Designing a nanobody against a Leuconostoc GNAT family protein

The target was a GNAT family protein from Leuconostoc falkenbergense, possibly a single domain of it.

Target sequence: MSICTADWFANLVGKHNRLRETDDILILAIFDKNHNHIGMIDVATLARTNMAWGELGYFIHNQLWRQGFAFEALSALMPYLAGNAGFHRIEAHVALENYASQNLLKKLGFSFETVRKGFMFENNKWTDKAVFYRNLN

Starting nanobody: QVQLQESGGGLVQAGGSLRLSCAASGTTSSRYFDGWYRQAPGKQREWVAGIFDNDLIQYADFVKGRFTISRDNAKNTVFLQMNSLKPEDTAVYYCNRRPLGSVYDEEPWGKGTQVTVSS

Predicted complex (target, then binder):
């Protein structure tokens, strides 16, 4: 199975941007070169004024985990977020026990900032999240 | 925990129609993406269609024009209307709800609902 390259990923981002209705969220499907769906990335705009601030989410289909797809796709996305999408700060909010994602984010140049207590409503309760961030420019 | 249950599969002749349902239970206040996926024997699971909490809809290229995703206004059930079915649409169909703006942890897939299209 081939994985998505940076050039191929950039073309997919261009197509999905033409389908957006507003600037509140960017949704990107990850495909390999054979057009198999690998997973999805989302970047929500948190503020556009003097912060240029976005929130990153992603998932990879579980049968495809640990094959490097997330790193390749997210690495290709970062220049687009800094340039065409105009973000300065990207945050990711990660479960405290999700060491794989925390390590992936560190490899992508994100820094741990803090733990936000009771930050997100998931599974019928408010959950704690580790806050990772990257300033793109 | 949001729990999702697929239903509506069955055996249908080529050219026929089926409507799949994905009943969600539990409470969420986060932004999310509800998706339909399918897995045929010997193949990887593939995305079919999705609908966001703000009702933005996306389809995979291979099902454009034949399938329609929709949501009950009460936001408890997501549907996949499948028309003009072909034998290659035979698969187990799964639904899943993914929180947006969160770096994903492992989520288990449900049992799915079998769709079988005979020629």
């Amino acid at each position: 199975m081939s994985i998505c390259t940076a050039d191929w990923f950039a073309n997919l981002v261009g197509k999905h941007n033409r389908l957006r209705e507003t600037d509140d969220i960017l949704i990107l499907a990850i495909f390999d070169k054979n057009h198999n769906h690998i997973g999805m990335i989302d970047v929500a705009t948190l503020a556009r004024t003097n912060m240029a601030w976005g929130e990153l989410g992603y998932f990879i289909h579980n049968q495809l985990w640990r094959q490097g797809f997330a790193f390749e796709a997210l690495s290709a996305l970062m220049p687009y977020l800094a340039g065409n999408a105009g973000f300065h700060r990207i945050e990711a909010h990660v479960a405290l026990e999700n060491y794989a994602s925390q390590n992936l984010l560190k490899k992508l140049g994100f820094s741990f900032e803090t733990v936000r207590k009771g930050f997100m409503f998931e599974n019928n309760k408010w959950t704690d999240k580790a806050v990772f961030y990257r300033n793109l420019n | 925990q949001v729990q999702l249950q697929e239903s509506g599969g069955g055996l249908v002749q080529a050219g026929g129609s089926l409507r799949l349902s994905c009943a969600a239970s539990g409470t969420t206040s986060s932004r999310y993406f509800d998706g339909w996926y399918r897995q045929a024997p010997g193949k990887q699971r593939e995305w079919v269609a999705g609908i966001f909490d703000n009702d933005l809809i996306q389809y995979a290229d291979f099902v454009k024009g034949r399938f329609t995703i929709s949501r009950d206004n009460a936001k408890n059930t997501v549907f996949l209307q499948m028309n003009s079915l072909k034998p290659e649409d035979t698969a187990v169909y799964y639904c899943n709800r993914r929180p947006l703006g969160s770096v994903y942890d492992e989520e288990p897939w449900g049992k799915g609902t079998q769709v079988t299209v005979s020629s």

All structures here were modeled, so every effect on binding is a prediction and not a measurement. Residues are numbered sequentially along each chain, without an antibody numbering scheme.

The starting nanobody laid its third binding loop, CDR3, across the target's strands. Its S102 and Y104 hydrogen-bonded backbone to backbone with target Y58, and the backbone of its G101 bonded to target D42. Nearby, binder R98 rested on target F59, L100 on target I25 and D42, and V103 on target Y58, A92 and V94.

In CDR1, T27 touched target F121, R31 formed a salt bridge with target D24, and F33 covered target M40. In CDR2, F52 met target I27. The framework also took part, with Y37 and W109 against target H61 and W47 against target H37.

Each design below was made from, and compared with, the template, meaning the best design up to that point. The starting nanobody was the first template.

1. The replacement S30E left computed binding about the same. Neither serine nor glutamate at this CDR1 position kept a lasting contact with the target, so the added charge apparently had no partner. The template was kept.

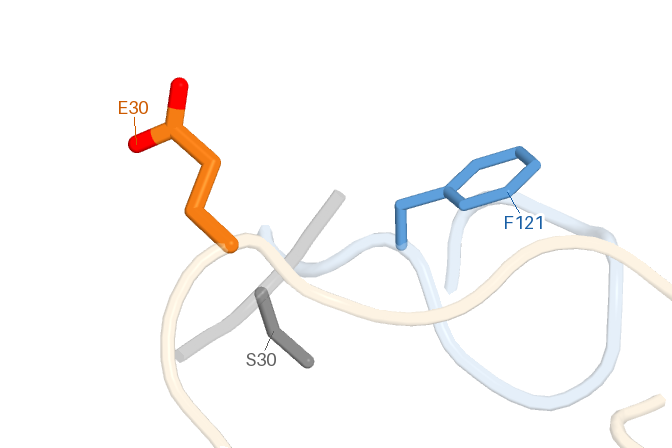
S30E near target F121, with the old side chain in gray, the new one in orange and target residues in blue. Here and below, any dashes link polar atoms that lie close in one sampled model; a bond that most other predictions lack is treated as absent in the text.

2. V103A+Y104T, in CDR3, came out level in the prediction. Alanine still touched target Y58 but no longer reached target A92 or V94. Threonine only brushed the surface, giving up the tyrosine's contact with target W65 and its backbone bonds to target Y58 and N98. Binder F52 gained contact with target M40, but the contacts do not clearly explain why the losses cost so little. Neither replacement was retained.

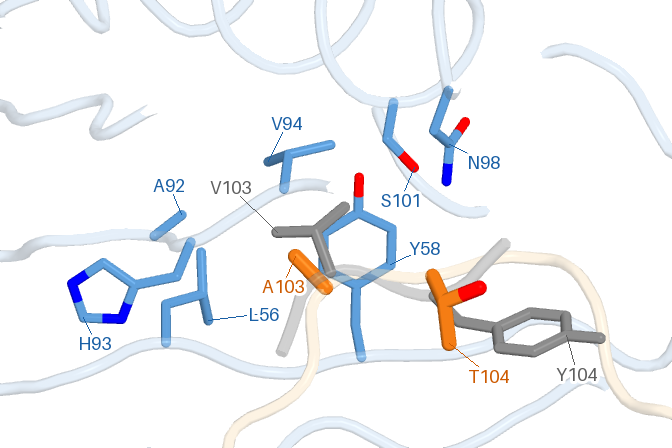
V103A+Y104T with target Y58, A92, V94 and N98.

3. With S30M+L56N+Y104L, computed binding was essentially unchanged. The CDR1 methionine grazed target F121, the CDR2 asparagine lost a faint contact with target L19, and the CDR3 leucine only skimmed target Y58, F59 and N98. As in design 2, the tyrosine at binder position 104 seemed dispensable. The template stayed.

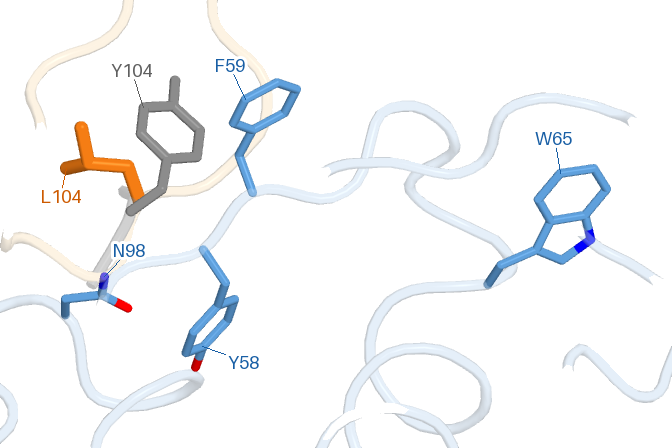
Y104L with target Y58, F59, W65 and N98.

4. G101R+Y104G came out ahead in the prediction. The CDR3 arginine preserved the backbone bond to target D42, lay against target A44 and E55, and formed a salt bridge with E55. Glycine at 104 kept the backbone pairing with target Y58 but lost target W65 and N98, while binder T27 gained a hydrogen bond to target N124. A long, positive side chain reaching an acidic strand residue is the likeliest source of the gain, although the replacements were not separated. This design became the template.

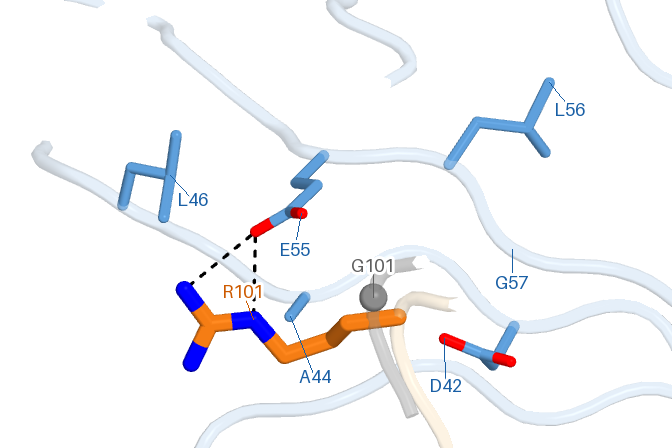
G101R with target D42, A44 and E55.

5. For R98T+R101K+G104E, computed binding went down sharply. The model could not place the nanobody reliably, so no new contacts could be read. The replaced CDR3 residues had engaged target F59, E55 and Y58, among others. Lysine kept the positive charge at 101, but with these changes made together, none can be singled out as the cause. All were discarded.

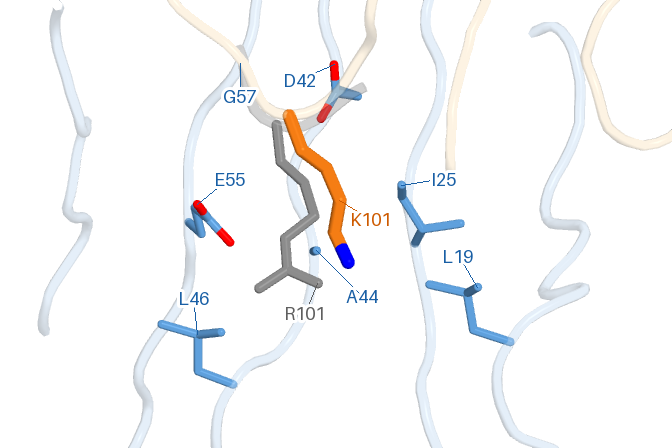
R101K with target D42, A44 and E55.

6. L56S made no appreciable difference to the prediction. The CDR2 leucine had leaned on target L19, whereas the smaller, polar serine found no regular partner. That hydrophobic contact therefore seemed to contribute little. The template kept its leucine.

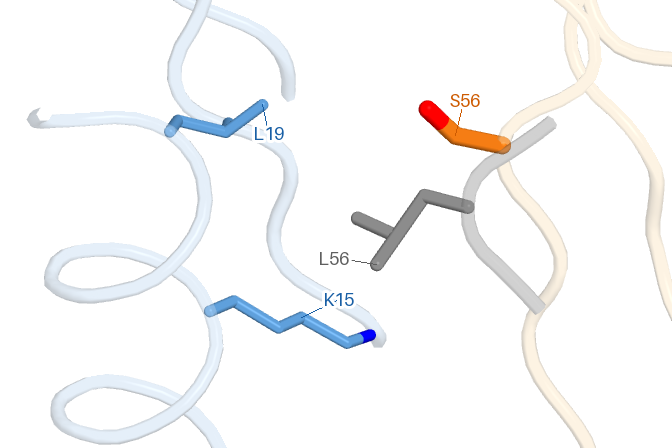
L56S near target K15 and L19.

7. After F52Y, computed binding held steady. The CDR2 ring stayed on target I27 and also reached target M40, and the backbone of framework R45 gained a bond to target Q63. Either aromatic residue appeared to suit this nonpolar patch. Phenylalanine remained in the template.

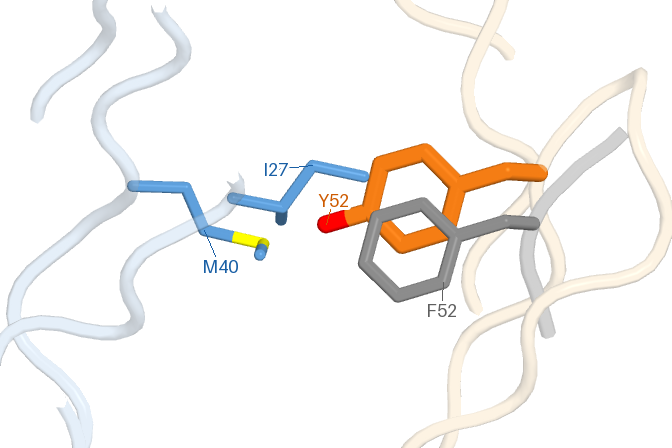
F52Y with target I27 and M40.

8. Y59L finished even with the template in the prediction. This CDR2 position made no persistent target contact with either side chain. Elsewhere, binder T27 lost its contacts with target F121 and N124, suggesting that these were not essential. The replacement was not adopted.

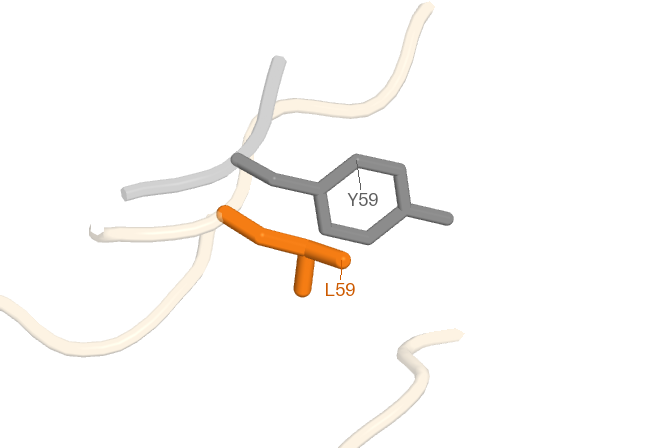
Y59L, with no target residue close enough to be drawn.

9. R98N+G104Y left computed binding about where it was. Asparagine rested on target F59 as arginine had, and the restored tyrosine kept the backbone pairing with target Y58. Small contacts were traded elsewhere, with binder E107 gaining target H61 and binder E106 losing target W65. The result suggested that position 98 did not require a positive charge, and that glycine at 104 was not the main reason for the gain in design 4. The template was unchanged.

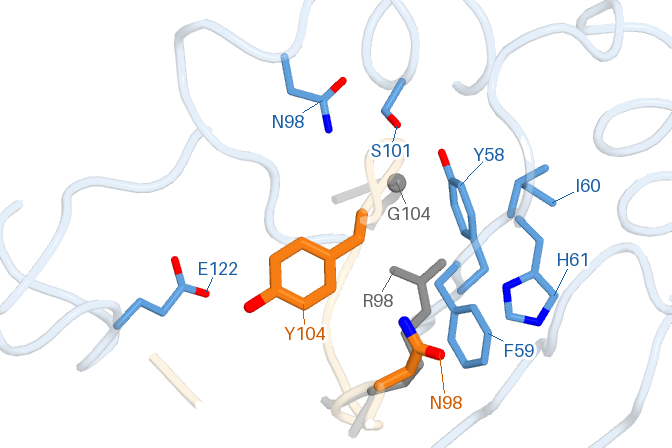
R98N+G104Y with target Y58, F59, H61 and N98.

10. With N54R, computed binding went up. The CDR2 asparagine had grazed target L19, while the arginine lightly touched the acidic loop residue D24 of the target. Binder F33 gained target D42 and F59, and binder Y37 formed a hydrogen bond to target H61, although binder T27 and F52 lost contacts. Charge attraction and a small resettling of the interface may both have helped. R54 was carried into the new template.

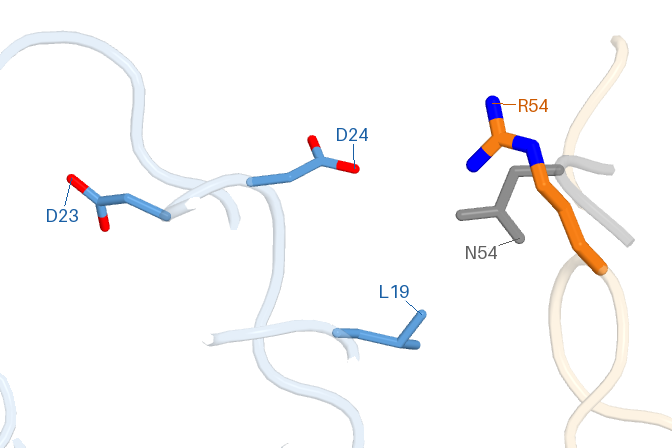
N54R near target L19, D23 and D24.

11. L56D+R98P came out behind in the prediction. Position 56 in CDR2 had no stable contact before or after, and the CDR3 proline still met target F59. Binder F33 exchanged target D42 for target H37. Proline may have constrained the loop, or the added acid may have been unfavorable, but the contacts do not decide the matter. The pair was dropped.

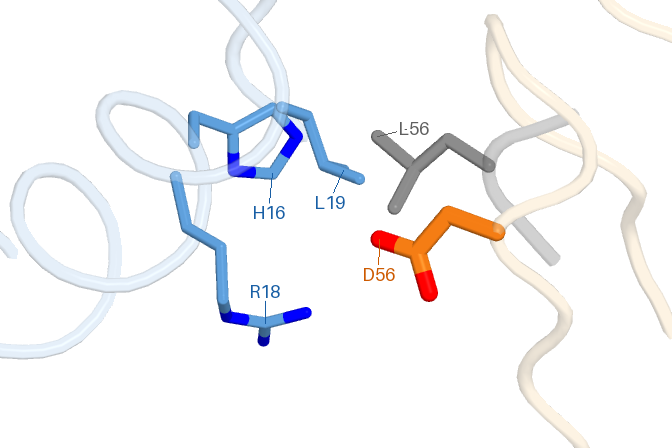
L56D near target H16, R18 and L19.

12. V103A alone produced no clear change in computed binding. Alanine kept target Y58 and lost target V94, while its backbone bonded to target H93 and S101. Binder D105 gained a hydrogen bond to target A95 and a salt bridge with target K129, but also approached the like-charged target E122. These gains and losses may have canceled. Valine stayed in the template.

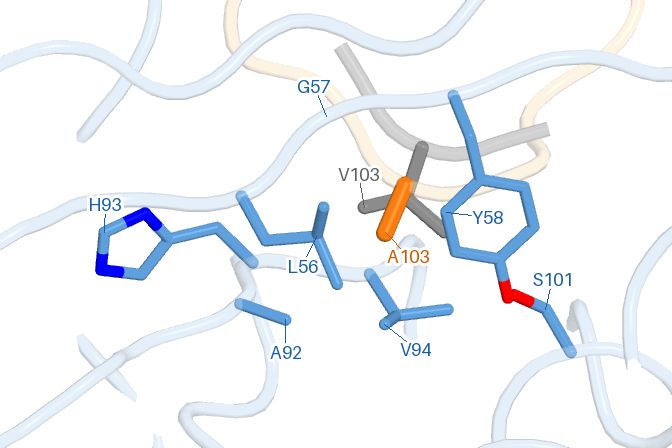
V103A with target Y58, H93, V94 and S101.

13. R98D sent computed binding down. Aspartate still touched target F59, but it placed a negative charge close to target D42. The nanobody shifted, and its F33 lost target D42 and F59 while CDR2 picked up hydrophobic contacts. Since neutral asparagine had been tolerated in design 9, repulsion is a more plausible explanation than loss of the arginine itself. The template kept R98.

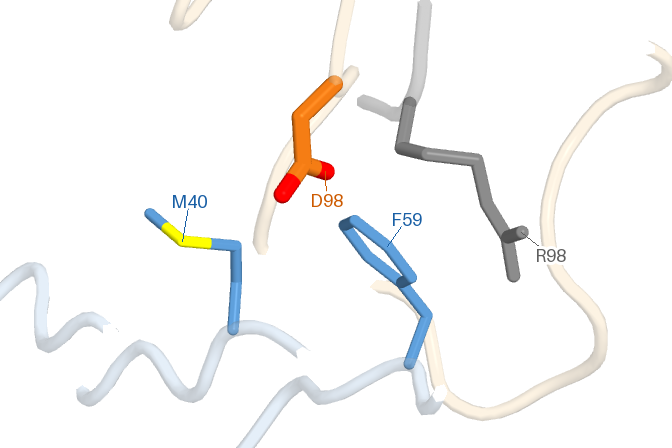
R98D with target M40 and F59.

14. S29E+S102R+D105T came out ahead of the template in the prediction. The CDR3 arginine maintained the backbone pairing with target Y58, lay along target M120 and formed a salt bridge with target E122. Threonine gave up the aspartate's hydrogen bond to target N98 and only grazed target W65. Position 29 in CDR1 remained out of contact, and binder Q1 slipped off target N123. The new bridge probably helped, as may the removal of an acid from CDR3, but neither was isolated. All of these replacements entered the template.

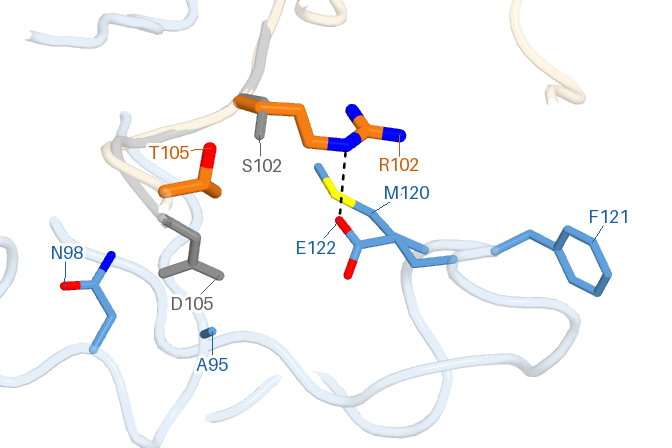
S102R+D105T with target N98, M120 and E122.

15. Computed binding for R101G+G104T went down. Glycine retained the backbone bond to target D42 but lost the contact with target A44 and the salt bridge with target E55. Threonine added contact with target Y58 and a backbone bond to target S101, while binder D61 and V103 lost hydrogen bonds. The additions apparently did not make up for the missing arginine, and the template stood.

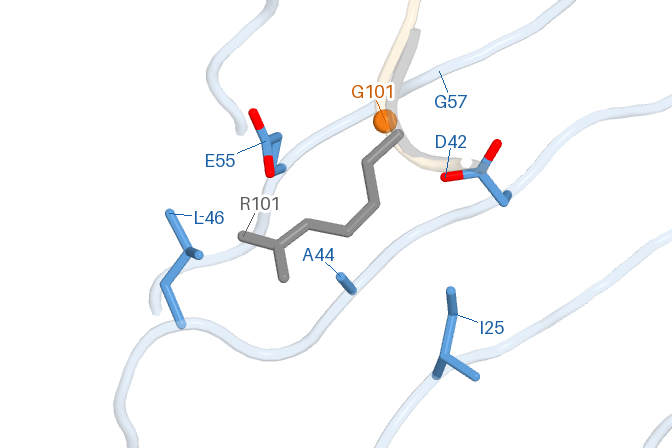
R101G with target D42, A44 and E55.

16. R54D fell behind in the prediction. In the current template, this CDR2 arginine formed a salt bridge with target D24. Aspartate bridged to target R18 instead, while binder T28 lost target F121 and binder F33 lost target F59. Together with design 10, this suggested that a positive charge facing target D24 suited the pose better than the alternative bridge. Arginine was retained.

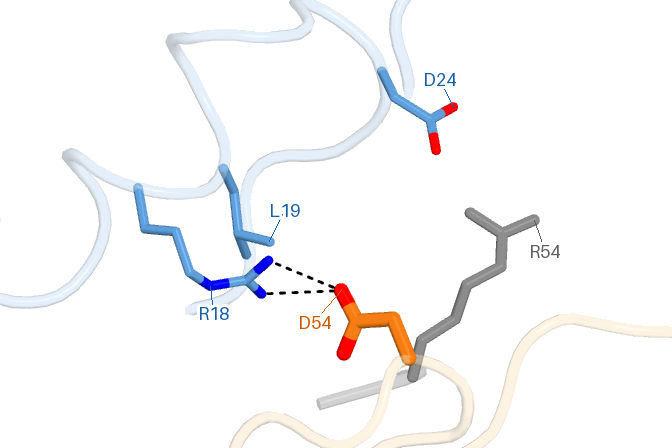
R54D with target R18, L19 and D24.

17. With Q58V+R101G+G104T, computed binding went down. The CDR2 glutamine had lightly touched target N11, K15, A29 and F31, of which valine kept only F31. Glycine again gave up target A44 and E55, and threonine paired with the target Y58 backbone but lacked the bond to target N98. The resemblance to design 15 pointed to the shared CDR3 replacements. None was kept.

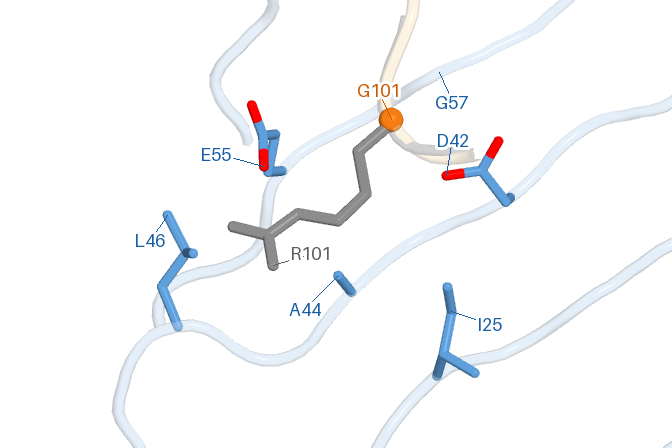
R101G with target I25, D42, A44 and E55.

18. T28I+R101G came out behind in the prediction. The CDR1 isoleucine met target F121 just as threonine had, while glycine lost target A44 and E55. Binder R54 also lost its bridge to target D24, and binder W47 left target F31. R101G was never tested alone, but its presence in designs 15, 17 and 18 makes loss of the arginine the simplest common explanation. The template was retained.

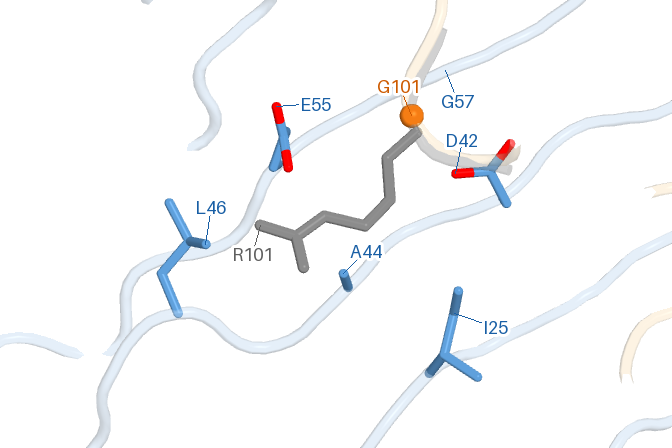
R101G with target D42, A44, L46 and E55.

Design 14 was the best overall, carrying S29E+N54R+G101R+S102R+Y104G+D105T relative to the start. It came out far ahead of the starting nanobody in the prediction, although its modeled interface was only moderately certain.

Final nanobody: QVQLQESGGGLVQAGGSLRLSCAASGTTESRYFDGWYRQAPGKQREWVAGIFDRDLIQYADFVKGRFTISRDNAKNTVFLQMNSLKPEDTAVYYCNRRPLRRVGTEEPWGKGTQVTVSS

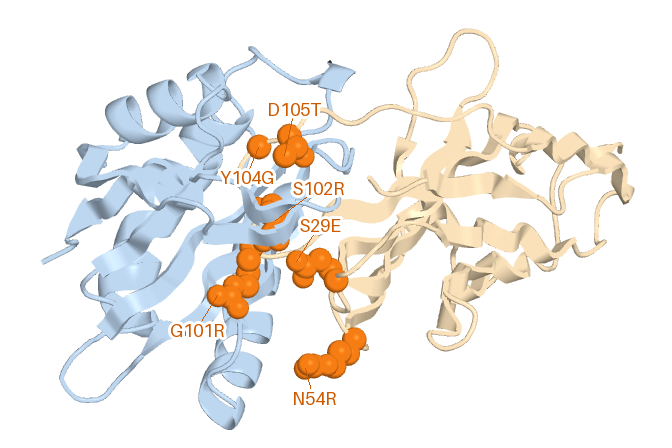
The whole final complex, with the target in pale blue, the nanobody in pale orange and side chains that differ from the start as orange spheres.

For this target, the predictions favor a CDR3 that pairs its backbone with target Y58 through positions 102 and 104, with arginines reaching nearby acids: binder R101 to target E55 and binder R102 to target E122. They also favor a positive residue at binder position 54, joining binder R31 at target D24. Of these arginines, only R54 was tested by single replacements.

Nonpolar contacts complete the modeled interface. Binder F33 covers target M40 and F59, an aromatic residue at 52 covers target I27, and L100 meets target I25. Framework Y37 and W47 rest against target H61 and H37. These positions were left untested, apart from 52, which accepted tyrosine. Binder positions 30, 59 and 103 tolerated the replacements tried, as did 56 with neutral residues.

The predictions argue against aspartate at binder position 54 or 98, near target D24 and D42 respectively, and against stripping position 101 back to glycine. They also counsel caution with the combinations L56D+R98P and R98T+R101K+G104E, whose individual effects remain unresolved.